Side-chain replacements in a minibinder against Ppx/GppA phosphatase

The target was a Ppx/GppA phosphatase, with the sequence: MTNDAPTPDTSRPAPAAAPEADAVSQADLAAVEAQLSRTPRGVRRVAHRCPCGNPDVVETAPRLPDGTPFPTLFYLTCPKAASAIGTLEASGLMKEMTERLKTDPELAAAYRAADEEYRARRDAIEVLDGFPTAGGMPDRVKCLHVLVGHTLAAGPGVNPLGDEALALLPEWWKSGPCVTPSEEPGA

The starting minibinder had the sequence: DDDDIDVDGYDFDEVYSEFAQEGPLSEIFERIFEETAAEHGVDDSYEAYRNREFQREFLRRYLRYRRLQ

This is the structural model for those sequences.
Amino acid sequence: MTNDAPTPDTSRPAPAAAPEADAVSQADLAAVEAQLSRTPRGVRRVAHRCPCGNPDVVETAPRLPDGTPFPTLFYLTCPKAASAIGTLEASGLMKEMTERLKTDPELAAAYRAADEEYRARRDAIEVLDGFPTAGGMPDRVKCLHVLVGHTLAAGPGVNPLGDEALALLPEWWKSGPCVTPSEEPGA
Amino acid sequence: DDDDIDVDGYDFDEVYSEFAQEGPLSEIFERIFEETAAEHGVDDSYEAYRNREFQREFLRRYLRYRRLQ
């Protein structure tokens, strides 16, 4: 298993432009469309799969097909997880976390390292000049959905505030899947 | 008028999470939040989750924009 941070390197071409081996399945795209209630744009792969079987984090192209920059690399799609995260955001946790970044230099350094890891992953796909990472990194906490998405995609030990937020969430999948996976015979 | 959008059929938490992941990265979403928040005295997500008048107007504006996409 290779888990090193990507290095920007133009001497070795990225995988082929055709998204064949990395393509998300049609079933996964349908699940994400149902989760978002819109056609998803720029989905490169499922970055994390919920125990219920549906995707819950997708990797999004840094530039959408219409050319729009999209700095959120790991996009949380599960509405049950999003709702649970919303409860944390309503509790005032993001404000508390942002204040801790101002007063805890070790946390601030770890969060800056998370920003660098996230950006290195995104830059390996396409560099977005002049855009921030996402979710308020490296200096603020603006969206716990982004931070939890980072932890789910990259694993524990990478984003300390994503790890903390994830640890505070219930097991959202145990009450049932967020969308019903369908194997309909057709319409 | 905007009242053909049924905001009562939407969960603010779910819609806001979509906005929060896209809003700081989209000038249009960020503008919708900032203008609506200023009109309702909302400074952050904590206050957003506690202000129902803000929630309804934000949903109306955001869903109208999304409908036009």

All structures and binding effects described here were computed, and none was measured.

The first variant changed binder Leu25 to Trp, Phe29 to Tyr and Leu59 to Met. Predicted binding was improved, and this variant became the current lead. The starting design had no reliable placement on the target, but now Trp25, in a binder loop, lay against target Thr68, Phe70 and Pro71. Tyr29 and Met59 made no consistent contact. The broad indole ring was a plausible source of the gain, although the three replacements were not separated.

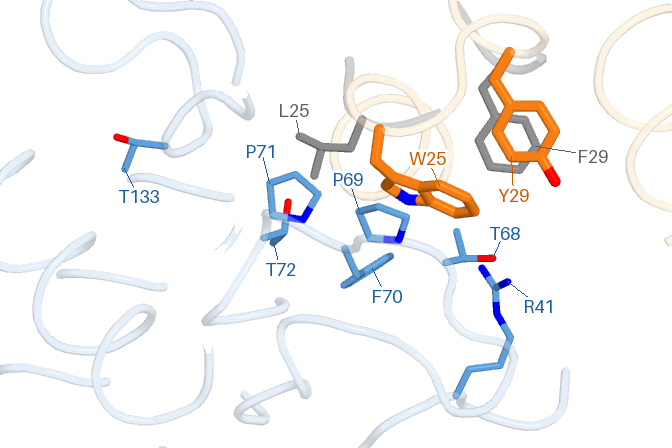
Leu25 to Trp and Phe29 to Tyr near target Thr68, Phe70 and Pro71, with old side chains gray, new ones orange and target residues blue. These views use one predicted model apiece and draw its polar contacts as dashes; the discussion ignores those that don't recur across predictions.

Changing Trp25 to Leu, Tyr49 to Arg and Met59 to Ile was computed to be unfavorable. In the lead, Tyr49 of the binder's third helix rested on target Gly86, Glu89 and Ala90 and hydrogen-bonded to Glu89. The variant gave up both this ring and the Trp25 ring, and it could no longer be placed reliably. Either loss might have been responsible.

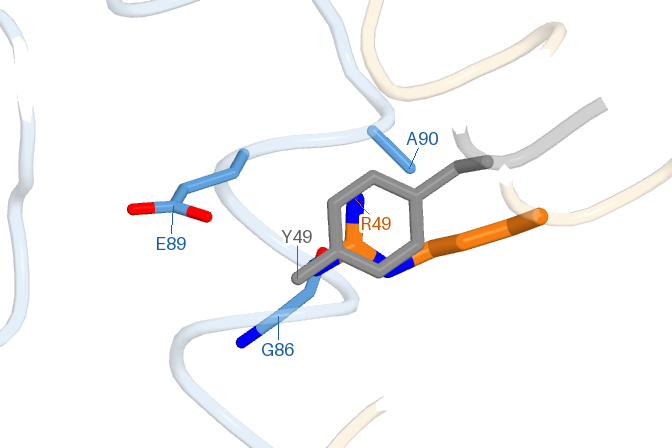
Tyr49 to Arg, with target Gly86, Glu89 and Ala90.

With Glu18 to Asp, in the binder's first helix, predicted binding was essentially unchanged. Glu18 had both packed against target Arg38 and formed a salt bridge with it. The shorter Asp kept the salt bridge and added a hydrogen bond to target Tyr75, but lost the packing, while binder Trp25 lost contact with target Phe70. Gains and losses apparently balanced, and Glu18 was retained.

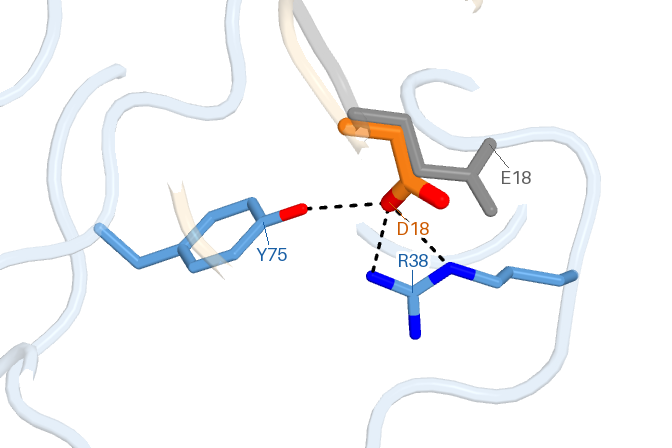
Glu18 to Asp, with target Arg38 and Tyr75.

A variant combining Glu22 to Asn, Glu30 to Met and Tyr49 to Glu was predicted to bind much more weakly. Binder Glu22 had formed salt bridges with target Arg38 and Arg41, packed against Phe70 and Tyr75, and hydrogen-bonded to Tyr75, whereas Glu30 only grazed target Lys142. No dependable binding mode remained. Neutral Asn could not form salt bridges, and Glu49 would have brought a negative charge toward target Glu89, so there was more than one likely cause.

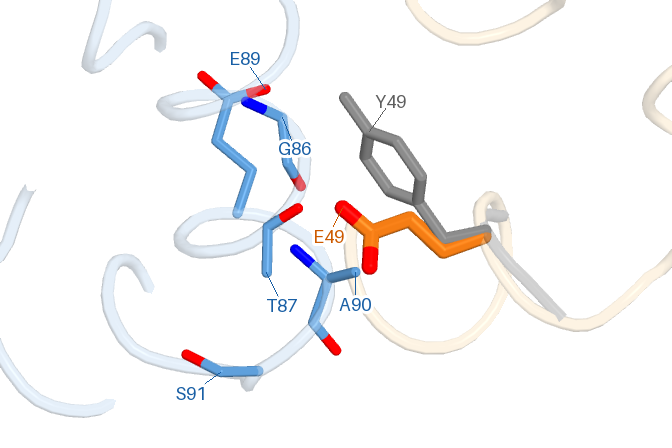
Tyr49 to Glu, overlaid on the lead's pose, with target Gly86, Glu89 and Ala90.

Glu18 to Arg, Asp44 to Ser and Arg50 to Thr together greatly reduced predicted binding. The binder's position became uncertain. In the lead, Glu18 paired with target Arg38, Asp44 paired with target Lys95, and Arg50 hydrogen-bonded to the backbone of target Ala90. The replacements removed the charges needed for those pairs and shortened the side chain at 50, and Arg18 may also have repelled Arg38.

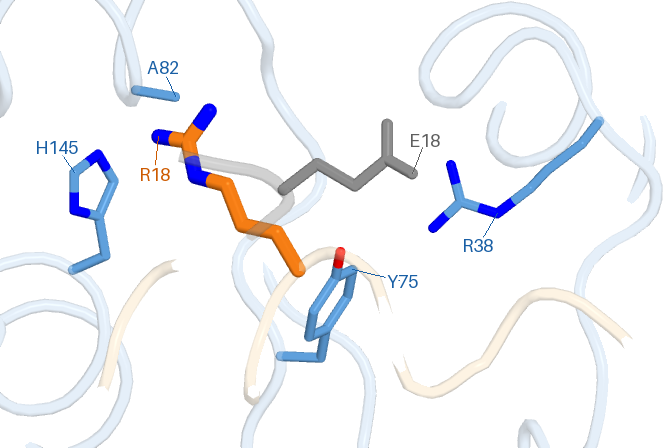
Glu18 to Arg, with target Arg38 and Tyr75.

Glu18 to Phe, made alone, was computed to be strongly favorable and gave the new lead. The ring packed against target Leu36 in place of the former contact with Arg38. Elsewhere, binder Trp25 reached target Pro132, Tyr46 settled on target Ala90, and Arg66 hydrogen-bonded to the backbone of target Leu36, although Glu22 lost its salt bridge with Arg41. A nonpolar contact apparently served better here than a salt bridge, which must compete with water, and it may have seated the whole binder more snugly.

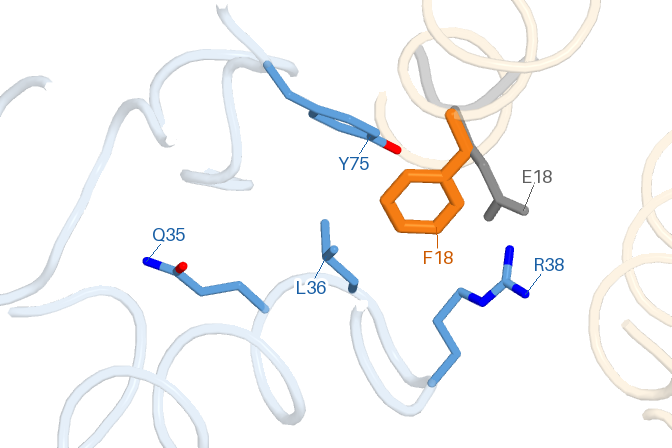
Glu18 to Phe, with target Gln35, Leu36, Arg38 and Tyr75.

Predicted binding fell sharply when Phe12 was changed to Tyr, Ala20 to Leu and Pro24 to Leu. Of these binder residues, only Ala20 had a regular partner on the target, Cys143. The variant had no well-defined position on the target. Leu20 might have crowded a space suited to a methyl group, but the other replacements could equally have disturbed the binder's own shape.

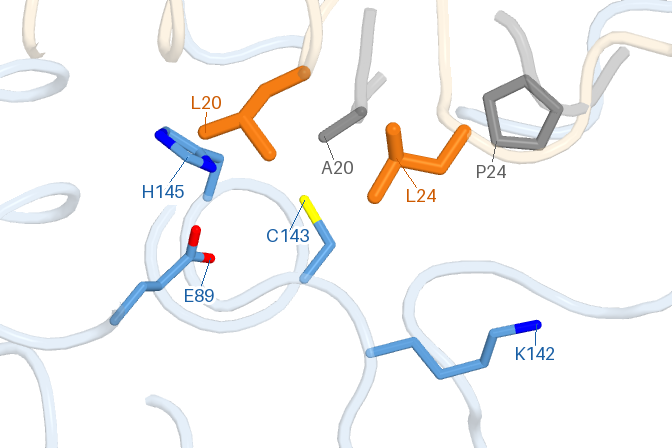
Ala20 to Leu and Pro24 to Leu, overlaid on the lead's pose, with target Lys142, Cys143 and His145.

The pair Tyr10 to Leu and Glu22 to Ala was also computed to be very unfavorable. Binder Tyr10 had only brushed target Ser37, while Glu22 engaged target Arg38, Phe70 and Tyr75. Ala had neither the charge nor the reach to do the same. This was the likelier reason that a reliable placement was lost, though a role for Tyr10 was not excluded.

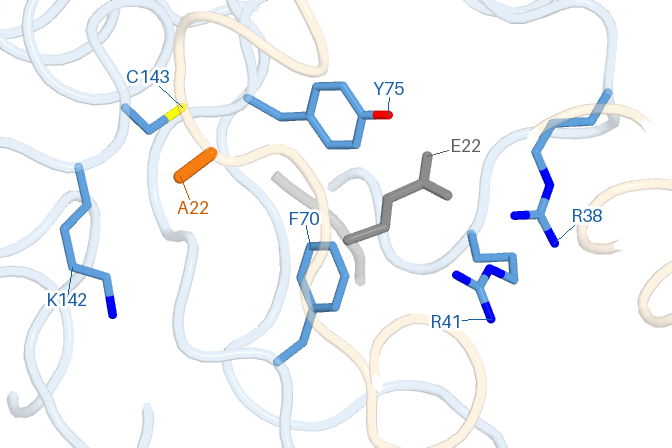
Glu22 to Ala, overlaid on the lead's pose, with target Arg38, Phe70 and Tyr75.

Pro24 to Leu on its own gave a variant predicted to bind far more weakly. Binder Pro24 had no consistent target contact, so contacts did not explain why the complex became poorly defined. Proline restricts the backbone, and here it may have held the loop so that Trp25 faced the target. This replacement alone was enough to account for the earlier loss with Tyr12 and Leu20, leaving their effects unknown.

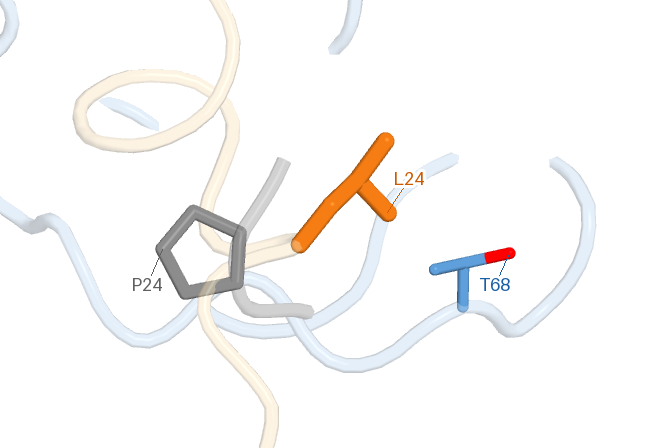
Pro24 to Leu, with target Thr68.

Replacing Gln21 with Leu, Trp25 with Phe and Tyr29 with Ala reduced predicted binding severely. Binder Gln21 had packed against target Tyr75, Leu76 and His145, with hydrogen bonds from its own backbone to Thr72 and from its side chain to the Leu76 backbone. Trp25 by now covered target Phe70, Pro71, Pro132 and Ala134 and hydrogen-bonded to Thr72. Neither Leu nor Phe offers a side-chain hydrogen bond, which may explain why no convincing complex emerged, but the effects could not be apportioned.

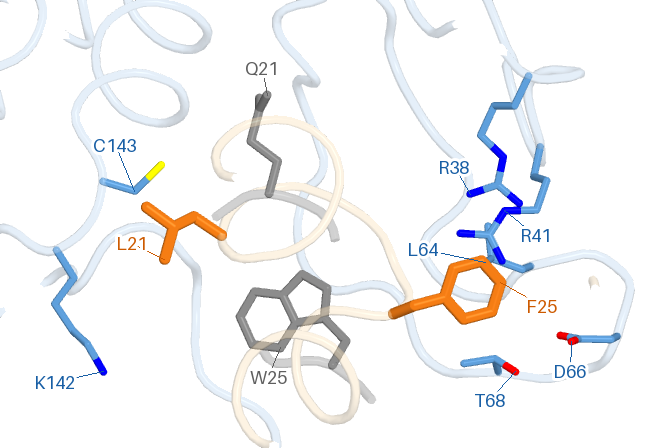
Gln21 to Leu and Trp25 to Phe, overlaid on the lead's pose, with target Arg38, Thr68, Lys142 and Cys143.

The single replacement Trp25 to Leu was computed to be highly unfavorable. With the starting residue restored, the binder again lacked a reliable placement, even with Phe18 present. Leu was nonpolar but presumably too small to span the target loops carrying Phe70 and Pro132, and it had no ring NH to offer Thr72. This result supported Trp25 as a major contributor in the first variant.

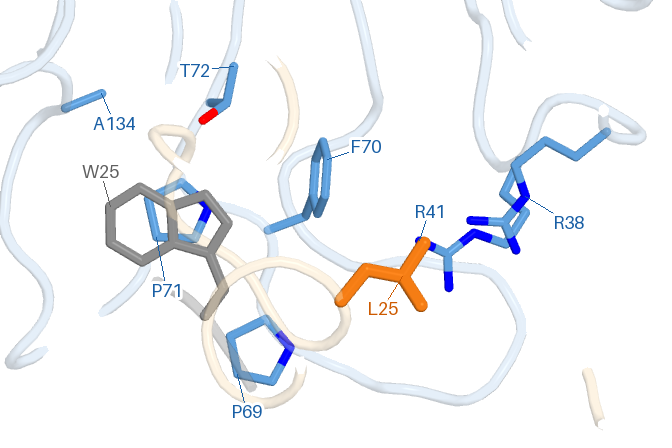
Trp25 to Leu, overlaid on the lead's pose, with target Phe70, Pro71, Thr72 and Ala134.

For Tyr29 to Phe with Tyr46 to Phe, predicted binding was much reduced. Each replacement removed only a hydroxyl group, yet the binder's position became uncertain. Tyr46 had packed against target Ala90, Ser91 and Gly92, Tyr29 had no regular partner, and neither had hydrogen-bonded to the target. The contacts therefore offered no clear explanation, and one or both hydroxyls may have mattered within the binder.

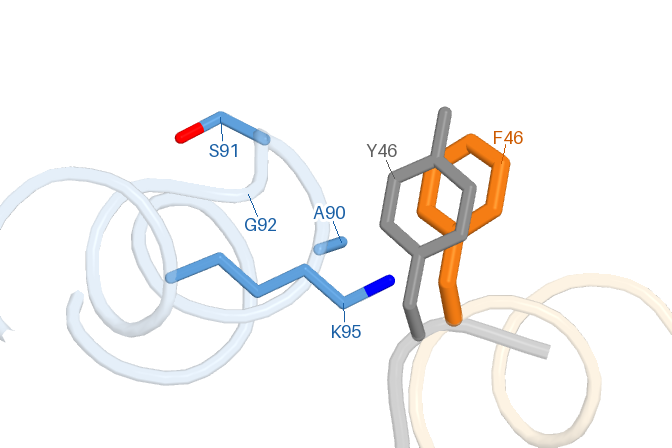
Tyr46 to Phe, overlaid on the lead's pose, with target Ala90, Ser91 and Gly92.

The variant with Asp13 to Asn and Ser45 to Asn was predicted to bind more tightly and became the current lead. Binder Asp13 had simply rested on target Ser83. Asn13 kept that contact, extended to Gly86 and hydrogen-bonded to the Ser83 backbone, and binder Asp11 gained a hydrogen bond to Ser83 as well. Asn45 only skimmed target Met94 and Lys142. An amide can donate a hydrogen bond where a carboxylate cannot, making Asn13 the likelier contributor, though it was not tested alone.

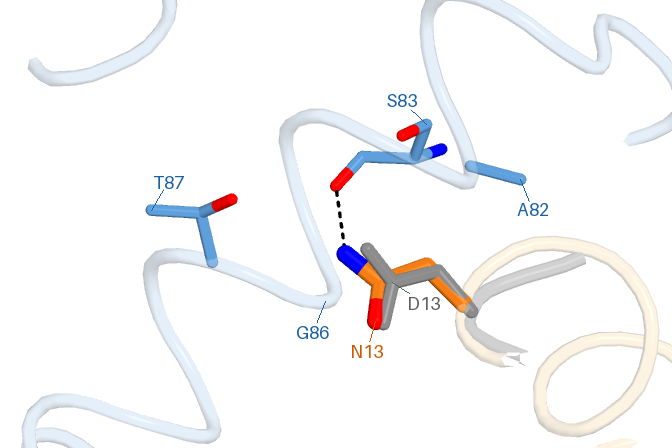
Asp13 to Asn, with target Ala82, Ser83, Gly86 and Thr87.

Tyr49 to Arg, this time alone, reduced predicted binding. Arg still lay on target Gly86 and Ala90 and exchanged the hydrogen bond to Glu89 for a salt bridge. However, it did not pack against Glu89 as Tyr had, and binder Tyr46 lost its contacts with target Ala90 and Gly92. The rigid ring probably seated the third helix better than a flexible chain could, despite the complementary charge.

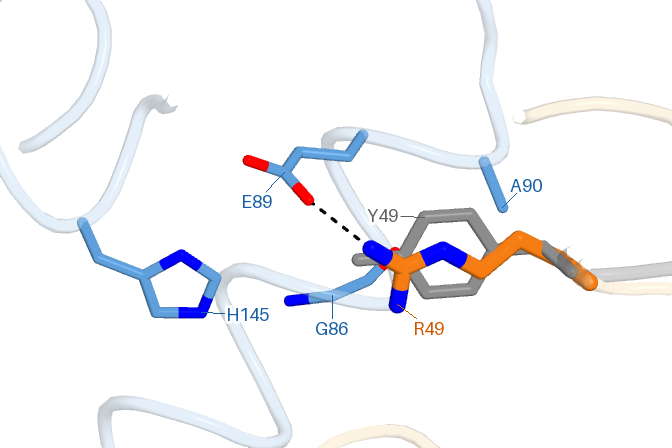
Tyr49 to Arg, with target Gly86, Glu89 and Ala90.

Together, Trp25 to His and Arg66 to Glu were computed to be strongly unfavorable. His25 touched only target Pro71. Glu66 removed a like-charge approach to target Arg38 and formed a salt bridge with Arg41, but gave up the packing on Arg38 and the hydrogen bond to the Leu36 backbone. Binder Glu22 also paired with Arg41, and Asn45 packed against target Met94. These gains apparently could not offset the smaller ring at 25, the lost Arg66 contacts, or both.

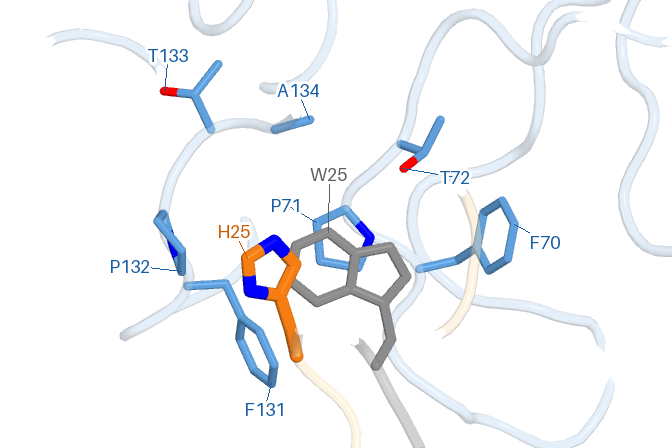
Trp25 to His, with target Phe70, Pro71, Thr72, Pro132 and Ala134.

Much weaker binding was predicted for Ser17 to Val with Tyr49 to Phe. No reliable arrangement of the complex remained. Binder Ser17 had sat against target His145, where branched Val might have fitted poorly, and Val also tends to be unfavorable in helices. Phe49 kept the ring but lacked the hydroxyl that bonded to target Glu89. Either change could have caused the loss.

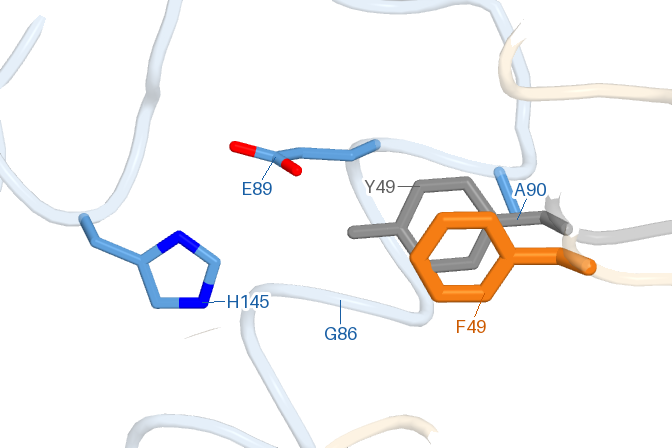
Tyr49 to Phe, with target Gly86, Glu89 and Ala90.

With Glu22 to Arg as the only replacement, predicted binding was drastically reduced. The binder again had no settled position. Arg would have put a positive charge beside target Arg38, where Glu22 had formed a salt bridge while accepting a hydrogen bond from Tyr75. A need for an acidic side chain here was also consistent with the variants containing Asn22 and Ala22.

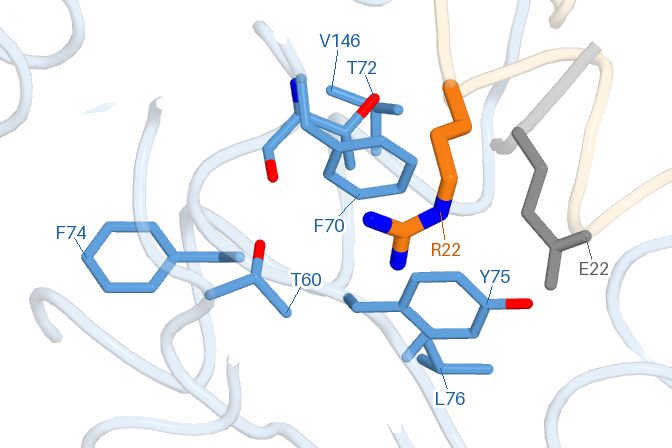
Glu22 to Arg, overlaid on the lead's pose, with target Phe70, Thr72 and Tyr75.

The best design overall carried Asp13 to Asn, Glu18 to Phe, Leu25 to Trp, Phe29 to Tyr, Ser45 to Asn and Leu59 to Met. It was predicted to bind far more tightly than the starting design, through a well-defined interface.

Its sequence was: DDDDIDVDGYDFNEVYSFFAQEGPWSEIYERIFEETAAEHGVDDNYEAYRNREFQREFMRRYLRYRRLQ

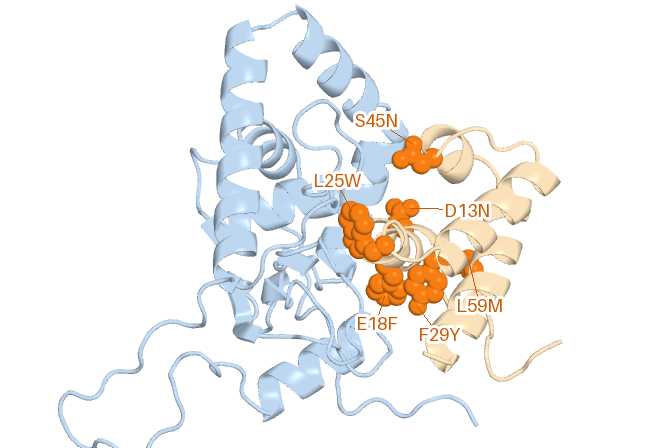
The final complex, with the target pale blue, the binder pale orange and side chains that differ from the start as orange spheres.

The predictions favored an interface built around the binder's first helix and the following loop. Single replacements supported Trp25 across target Phe70, Pro71, Pro132 and Ala134, an aromatic Phe18 on target Leu36, an acidic Glu22 beside target Arg38 and Tyr75, and Pro24 in the loop. On the third helix, they favored Tyr49 over Arg against target Gly86, Glu89 and Ala90.

With less certainty, because they changed only in combination, the predictions favored the amides Asn13 at target Ser83 and Gln21 at target Leu76, a small Ser17 at target His145, Tyr46 on target Ala90 and Gly92, and Arg50 and Arg66 reaching the target backbone at Ala90 and Leu36. They argued against shrinking Trp25, reversing the charge at 22, replacing Pro24 with Leu, and trading a well-seated ring for a salt bridge.